# Mutating a minibinder against Brassica nucleolin 2-like

The target is nucleolin 2-like from Brassica, possibly a single domain of it: MDTCASRTKIRVEGFNTSSDRLVLLRALKDLFETCGEVKNIEIRVDPVSKLIRSCLVILLGEGAKEKALLLNGSQVGGRKLTLSAVELHQVELPSSSEIISVTGYDPSLPQEDLESVLWKHFAACGEITEITYRVSSVLVHLYGLGSLQRAVQLNGTDLGGGFTLTVEAMPYPKREKAEAEYAIPDDITKTLY

The starting binder has 63 residues: MRELLIKYLAKYLKTQGIREGDIPYYIAELMREYSGEELYHIANDHVDIPFEDSEILQREYLQ

Here is the predicted structure of the unmutated complex.
């Protein structure tokens, strides 16, 4: 993660707000390519006046941030530019730790054999993080969004010997939810598949 | 263009180590928690987006 080439976001202000868009973009690209690889220039306009208010330039390359900030005060179109570094957006990815209750297996199985059955069937559903063995059931902890939906689809799987898996989601105190909360909108599915 | 946003959010999630099968669920959750503008910034700051696609996304989510 931290071993990739550095990405830098620079806010550019001070240029003539009536500038032609293409002329401005070319000038900014030419200027900032002396600092690093220009990946993108985002144009921000005033919502009322619709005039260009600022630009955000994304640069790639070692040392590009320092080089770019040294250009503060440079002139484009006779106007002095003001440059400042802008922090990249961060997000905490959502996480899901799900618990399922599993029954239906041969209750005479030694724990080692039962564990093999659980891994055989549930490892493809998500990352198994914990298995808790109870008297008449097993709790399997799965990590990853989507793991619960995949695991409950294994309910009714034939194990042979007259045994079948029964898989039930364990309720969470904070998971009283409408079905739609875990539904994937069709446009996401269509776009990805 | 929601389709383009989904495409580049998927690329971002792959760089974060999310299993391919989980990606649709993560996108759906992110779209519930964040605005389209916020999601555009997350993708654009971290994933290479060709200039043509980036202009479309800017027009849709920043304008």
């Amino acid at each position: 993660m931290d071993t990739c080439a550095s990405r830098t976001k620079i806010r550019v202000e001070g240029f003539n707000t009536s500038s032609d868009r293409l002329v401005l973009l070319r000038a900014l690209k030419d200027l900032f390519e002396t600092c690093g690889e220009v990946k993108n220039i985002e144009i921000r306009v005033d919502p009322v006046s619709k005039l260009i208010r600022s630009c955000l330039v994304i640069l790639l390359g070692e040392g590009a941030k320092e080089k770019a900030l040294l250009l503060n005060g440079s002139q484009v179109g006779g106007r002095k530019l003001t440059l400042s570094a802008v922090e990249l957006h961060q997000v905490e990815l959502p996480s899901s730790s799900e618990i399922i209750s599993v029954t239906g297996y041969d209750p005479s199985l030694p724990q080692e054999d039962l564990e093999s059955v659980l891994w055989k069937h549930f490892a493809a559903c998500g990352e198994i993080t914990e298995i808790t063995y109870r008297v008449s059931s097993v709790l399997v902890h799965l990590y990853g969004l989507g793991s619960l939906q995949r695991a409950v689809q294994l309910n009714g799987t034939d194990l042979g010997g007259g045994f079948t898996l029964t898989v039930e989601a364990m309720p969470y105190p904070k998971r009283e939810k409408a079905e739609a909360e875990y539904a994937i909108p069709d446009d996401i599915t269509k776009t990805l598949y | 263009m929601r389709e383009l946003l989904i495409k580049y959010l998927a690329k971002y999630l792959k760089t974060q180590g999310i299993r391919e099968g989980d990606i649709p669920y993560y996108i759906a959750e992110l779209m519930r928690e964040y605005s389209g503008e916020e999601l555009y910034h997350i993708a654009n700051d971290h994933v290479d987006i060709p200039f043509e696609d980036s202009e479309i996304l800017q027009r849709e989510y920043l304008q």

Binder helices 1 and 2 meet a hydrophobic target patch around I184, I188 and L192. Helices 1 to 3 share the target loop from L88 to P94, while helices 3 and 4 reach target strands carrying R7, K9 and K39 to I43. All structures and outcomes here are computed, and none has been confirmed by experiment. Mutations refer to the binder, and each mutant is made from and compared with the incumbent, the best design so far.

## The interface rim

Y40F, in helix 3, leaves predicted binding essentially unchanged and is not kept. Either ring only grazes target E42, so the hydroxyl appears dispensable.

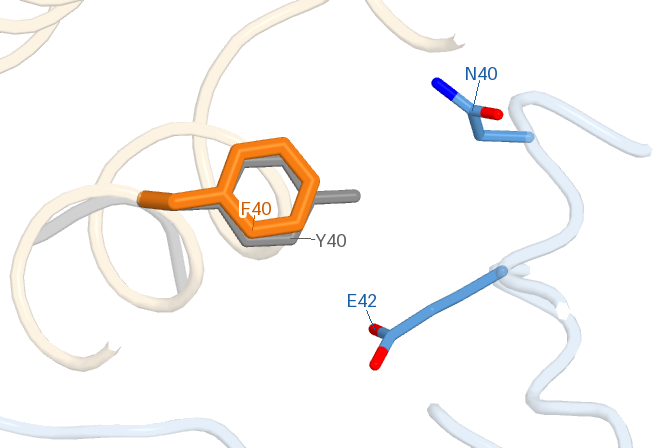
Y40F beside target N40 and E42, with the old side chain gray, the new one orange and target residues blue. Dashes in these pictures mark polar contacts in a single prediction; the text goes by what most predictions agree on, which may be fewer bonds.

E3K+E33K+Y40F is computed to be favorable and becomes the incumbent. The mutated residues do little directly: K3 loosens the glutamate's contact with target T191, K33 has no lasting partner, and F40 remains marginal. Elsewhere, binder R19 gains a hydrogen bond to the target M170 backbone, H41 gains one to target E42, and R32 meets target Y182. Since Y40F alone was neutral, the charge reversals probably contribute, though neither is isolated.

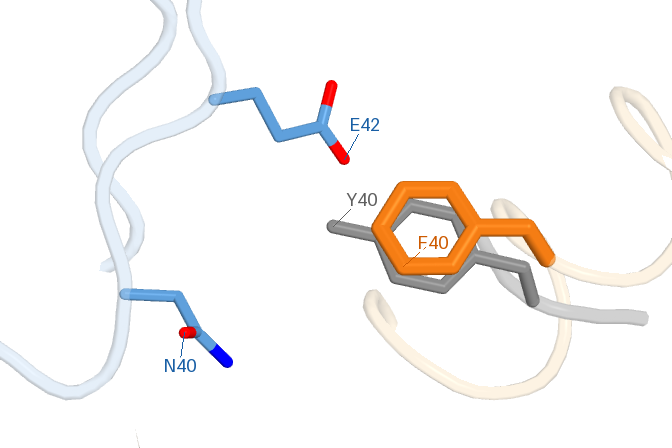
Y40F, one mutation in this mutant, near target N40 and E42.

E55Q, in helix 4, is predicted to be tolerated but is not adopted. The glutamate has no regular partner and the amide merely brushes target L25, I41 and I43, suggesting that this charge matters little.

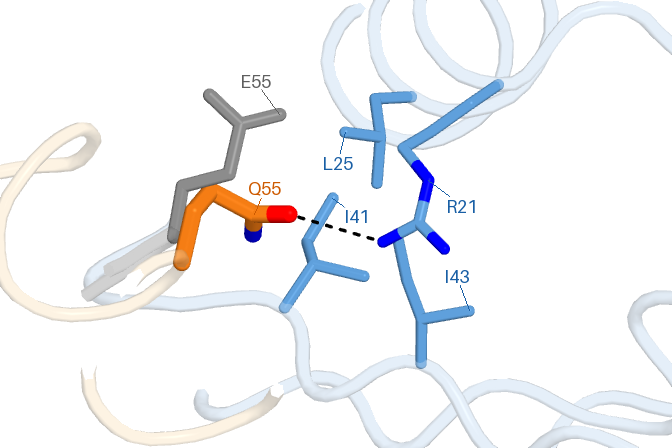
E55Q with target R21, L25, I41 and I43.

## Helices 1 and 2 at the hydrophobic patch

Predicted affinity is lower for R2N+I6Y+N44G. N2 loses the salt bridge to target D187, and Y6 gives up isoleucine's packing against target D187, I188, T191 and L192. Binder P24 also leaves target L192 and Y193, while G44 cannot make asparagine's hydrogen bond to target N40. The aromatic ring may fit the patch poorly, but the three mutations cannot be separated.

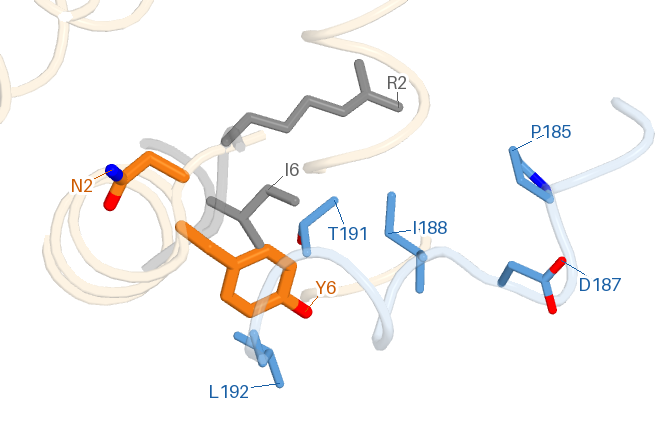
I6Y and R2N facing target P185, D187, I188, T191 and L192.

With I27L, predicted binding is about the same, and the incumbent stands. Leucine keeps the contact with target I188 and adds L192, so either aliphatic shape seems to serve here.

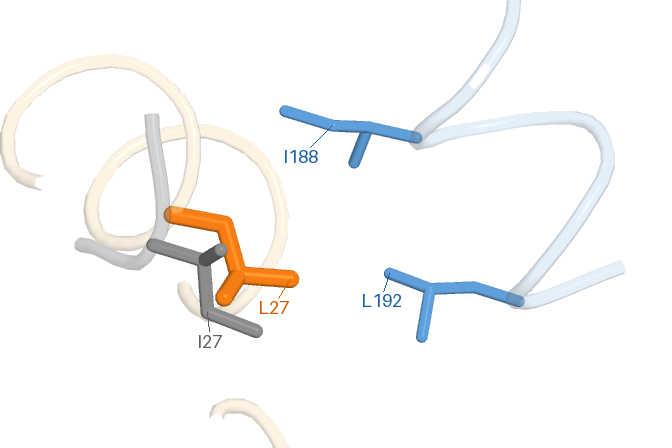
I27L next to target I188 and L192.

A10V+Y12V+I27W is likewise computed to be neutral and is set aside. V10 reaches target L192 more fully than alanine, while V12 largely withdraws from target V91. W27 trades target I188 for I184 and a hydrogen bond to the Y182 backbone. The salt bridge to target D187 passes from binder R2 to K3. Gains and losses plausibly cancel.

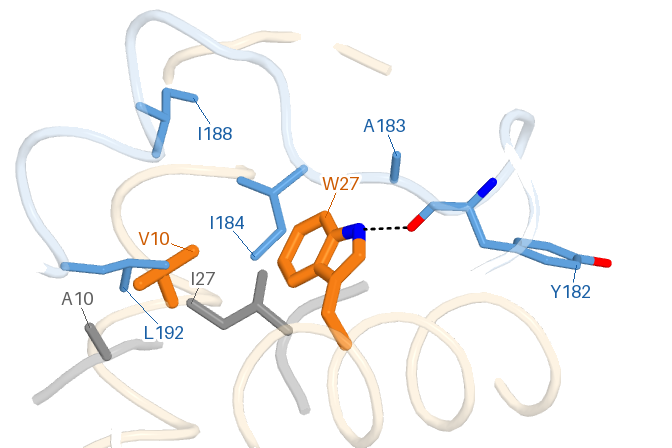
I27W and A10V among target Y182, A183, I184, I188 and L192.

## The central loop and its flanks

H46N+I49L is predicted to be advantageous, and both mutations are carried forward. At the end of helix 3, N46 retains histidine's hydrogen bond to the target H89 backbone but no longer leans on target L88. In the following loop, position 49 goes from scarcely touching the target to hydrogen bonding with target N40 through its backbone. Because that bond uses no side-chain atom, the benefit may come from how the loop sits, and either mutation could be responsible.

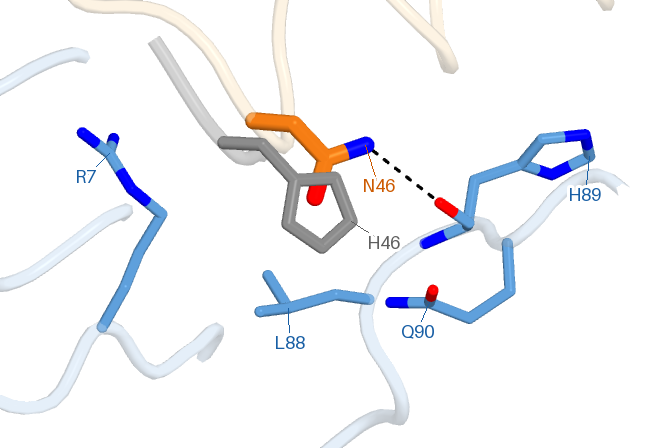
H46N beside target R7, L88, H89 and Q90.

Y25L+N44L reduces predicted binding. L25 keeps target I184 and exchanges E179 for L145 and Y182, while L44 rests on target N40 and E42, where asparagine made only light contact. Binder R19 loses its salt bridge to target E98, and L13 leaves target L93. Placing a hydrocarbon against polar groups may be costly, as may the rearrangement around helix 2.

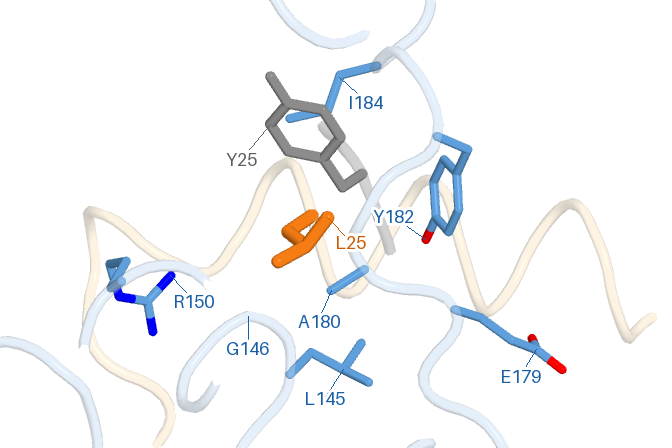
Y25L with target L145, E179, Y182 and I184 among its neighbors.

E29W, in helix 2, is predicted to be severely damaging. The mutant can no longer be placed on the target with confidence. E29 has no persistent target contact in the incumbent, so lost contacts do not explain this; the bulky indole may disturb the binder or its approach.

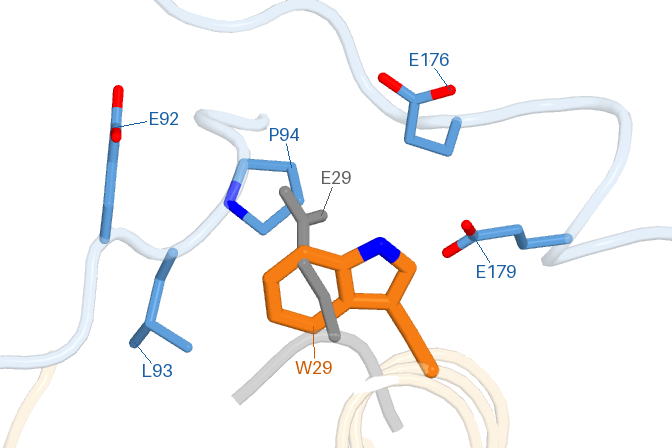
E29W near target E92, L93, P94, E176 and E179.

Predicted affinity is far lower for G21R+Y34I+D45T, which also yields no reliable complex. In the incumbent, G21 is free of the target, Y34 lies against target V91, and D45 forms a salt bridge with target K9 and a hydrogen bond to the H89 backbone. Threonine cannot supply that charge, a plausible cause, although either other mutation could contribute.

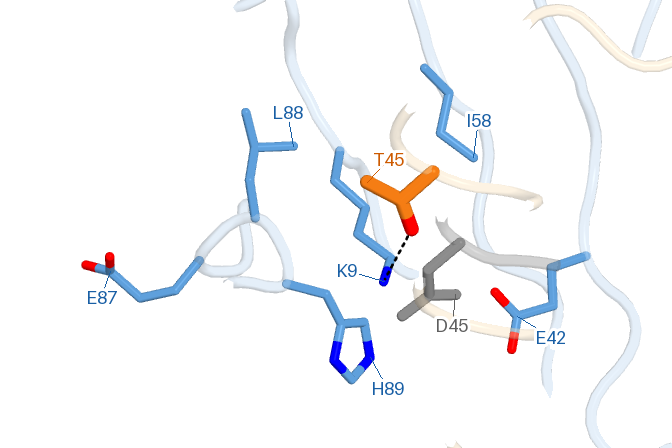
D45T with target K9, E42, I58, E87, L88 and H89.

R2T+Q16M+D48T is computed to be strongly unfavorable, leaving the binding mode uncertain. The mutations remove R2's salt bridge to target D187 and D48's to target R7 and K39, and replace the glutamine lying against target L93. Losing charge pairs at distant parts of the site together may be too much, but no single mutation can be blamed.

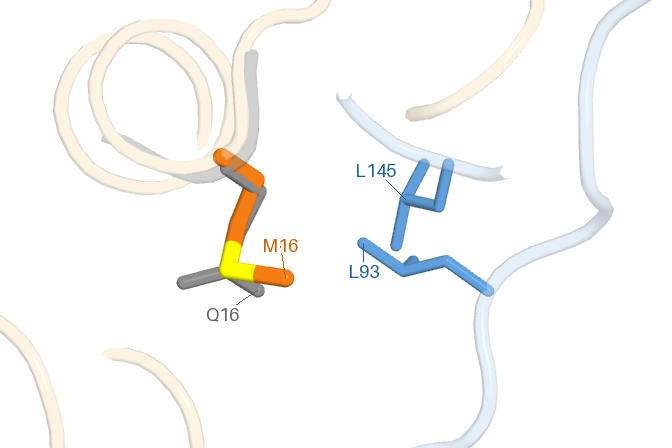
Q16M, laid onto the earlier design's pose, near target L93 and L145.

## Helices 3 and 4 along the target loop and strands

I42L improves predicted binding and gives the new incumbent. Isoleucine already contacts target H89 and V91, and leucine adds Q90. Moving the branch one carbon outward probably fits this loop better, and leucine also favors a helix.

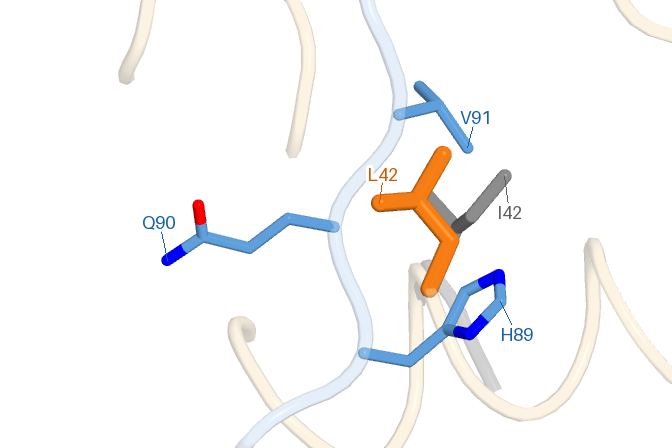
I42L against target H89, Q90 and V91.

D22Y+Y26L+D45E is computed to be unfavorable. Y22 replaces a salt bridge to target R175 with a hydrogen bond and packing. L26 still touches target P94 but loses tyrosine's hydrogen bond to its backbone and the contact with target L93. E45 keeps the target K9 salt bridge and adds hydrogen bonds, yet binder L42 and N46 lose their contacts with target H89. The longer acid may displace its neighbors, though the helix 2 losses could equally account for the result.

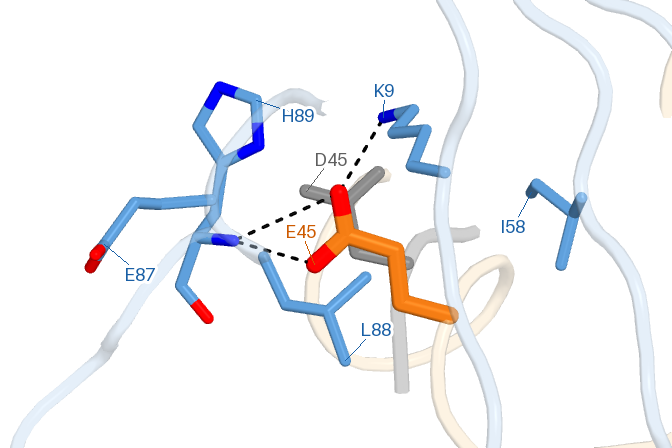
D45E beside target K9, I58, E87, L88 and H89.

For N44A+L62N, predicted binding is greatly reduced. A44 cannot hydrogen bond to target N40, and the L49 backbone loses its bond to the same residue. N62 keeps leucine's contact with target E42 and adds a hydrogen bond. The weakened hold on target N40 is the likelier explanation, but it is not tested alone.

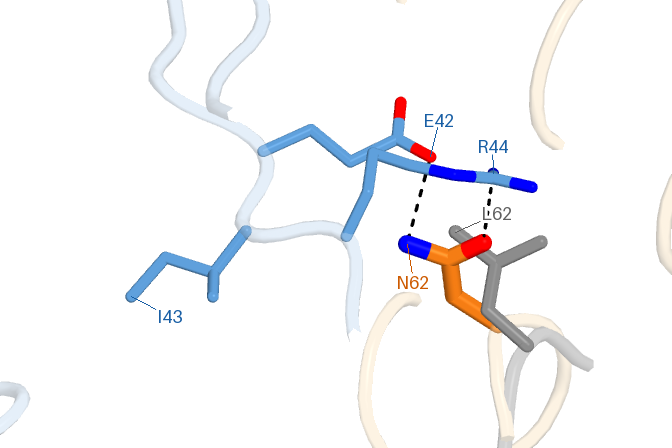
L62N next to target E42, I43 and R44.

A10E+H41M+D48N is predicted to be tolerated, with no gain, and is dropped. E10 loses alanine's faint contact with target L192. M41 stays against target H89 but forfeits the hydrogen bond to target E42. N48 replaces the salt bridges with a hydrogen bond to target R7 while still lying against K39. Binder R2 also loses its salt bridge to target D187, so neither set of charge pairs appears essential.

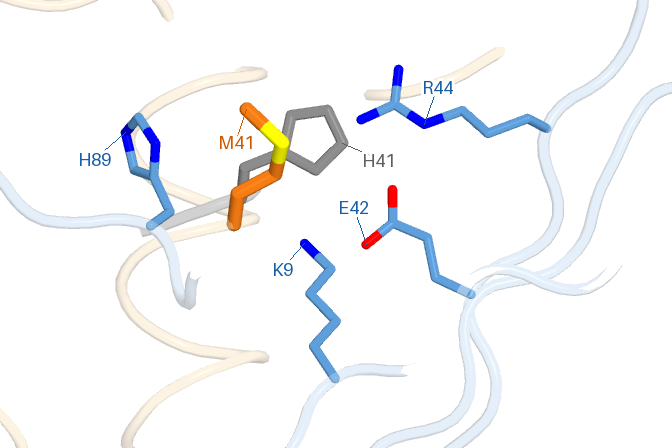
H41M with target K9, E42, R44 and H89.

Q58E, in helix 4, is predicted to be highly damaging. Glutamine hydrogen bonds to the backbone of target I41 and I43. Glutamate loses those bonds, lacks the amide's donor group, and brings a negative charge close to target E42. Binder L49 and S54 also release target N40, suggesting that Q58 holds this end of the binder in register.

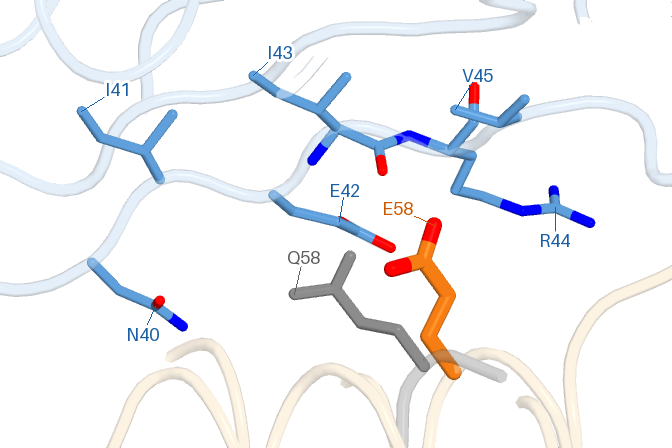
Q58E along the target strand from N40 to V45.

## What the target asks of a binder

The best design carries E3K+E33K+Y40F+I42L+H46N+I49L, and its predicted binding is far better than at the start, with a confidently modelled interface: MRKLLIKYLAKYLKTQGIREGDIPYYIAELMRKYSGEELFHLANDNVDLPFEDSEILQREYLQ

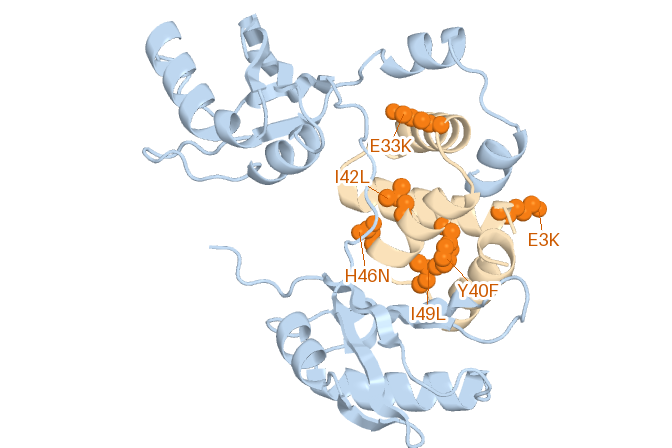
The final complex, with the target pale blue, the binder pale orange and side chains that differ from the start as orange spheres.

Single mutations give the clearest guidance. The predictions favor leucine at binder position 42, against target H89 to V91, and glutamine at 58, bonding to the target strand. They disfavor glutamate at 58 and tryptophan at 29, while positions 27, 40 and 55 accept conservative changes.

Evidence from combined mutations is less certain. It favors aliphatic I6 on the target I188 and L192 patch, tyrosines at binder 25 and 26, and aspartates at 22 and 45, paired with target R175 and K9. Binder N46 with L49 is favored, as are lysines at 3 and 33. Position 48 can be acidic or, in the combination tried, an amide. Position 44 is best left as asparagine near target N40, since every mutant with glycine, leucine or alanine there has lower predicted affinity.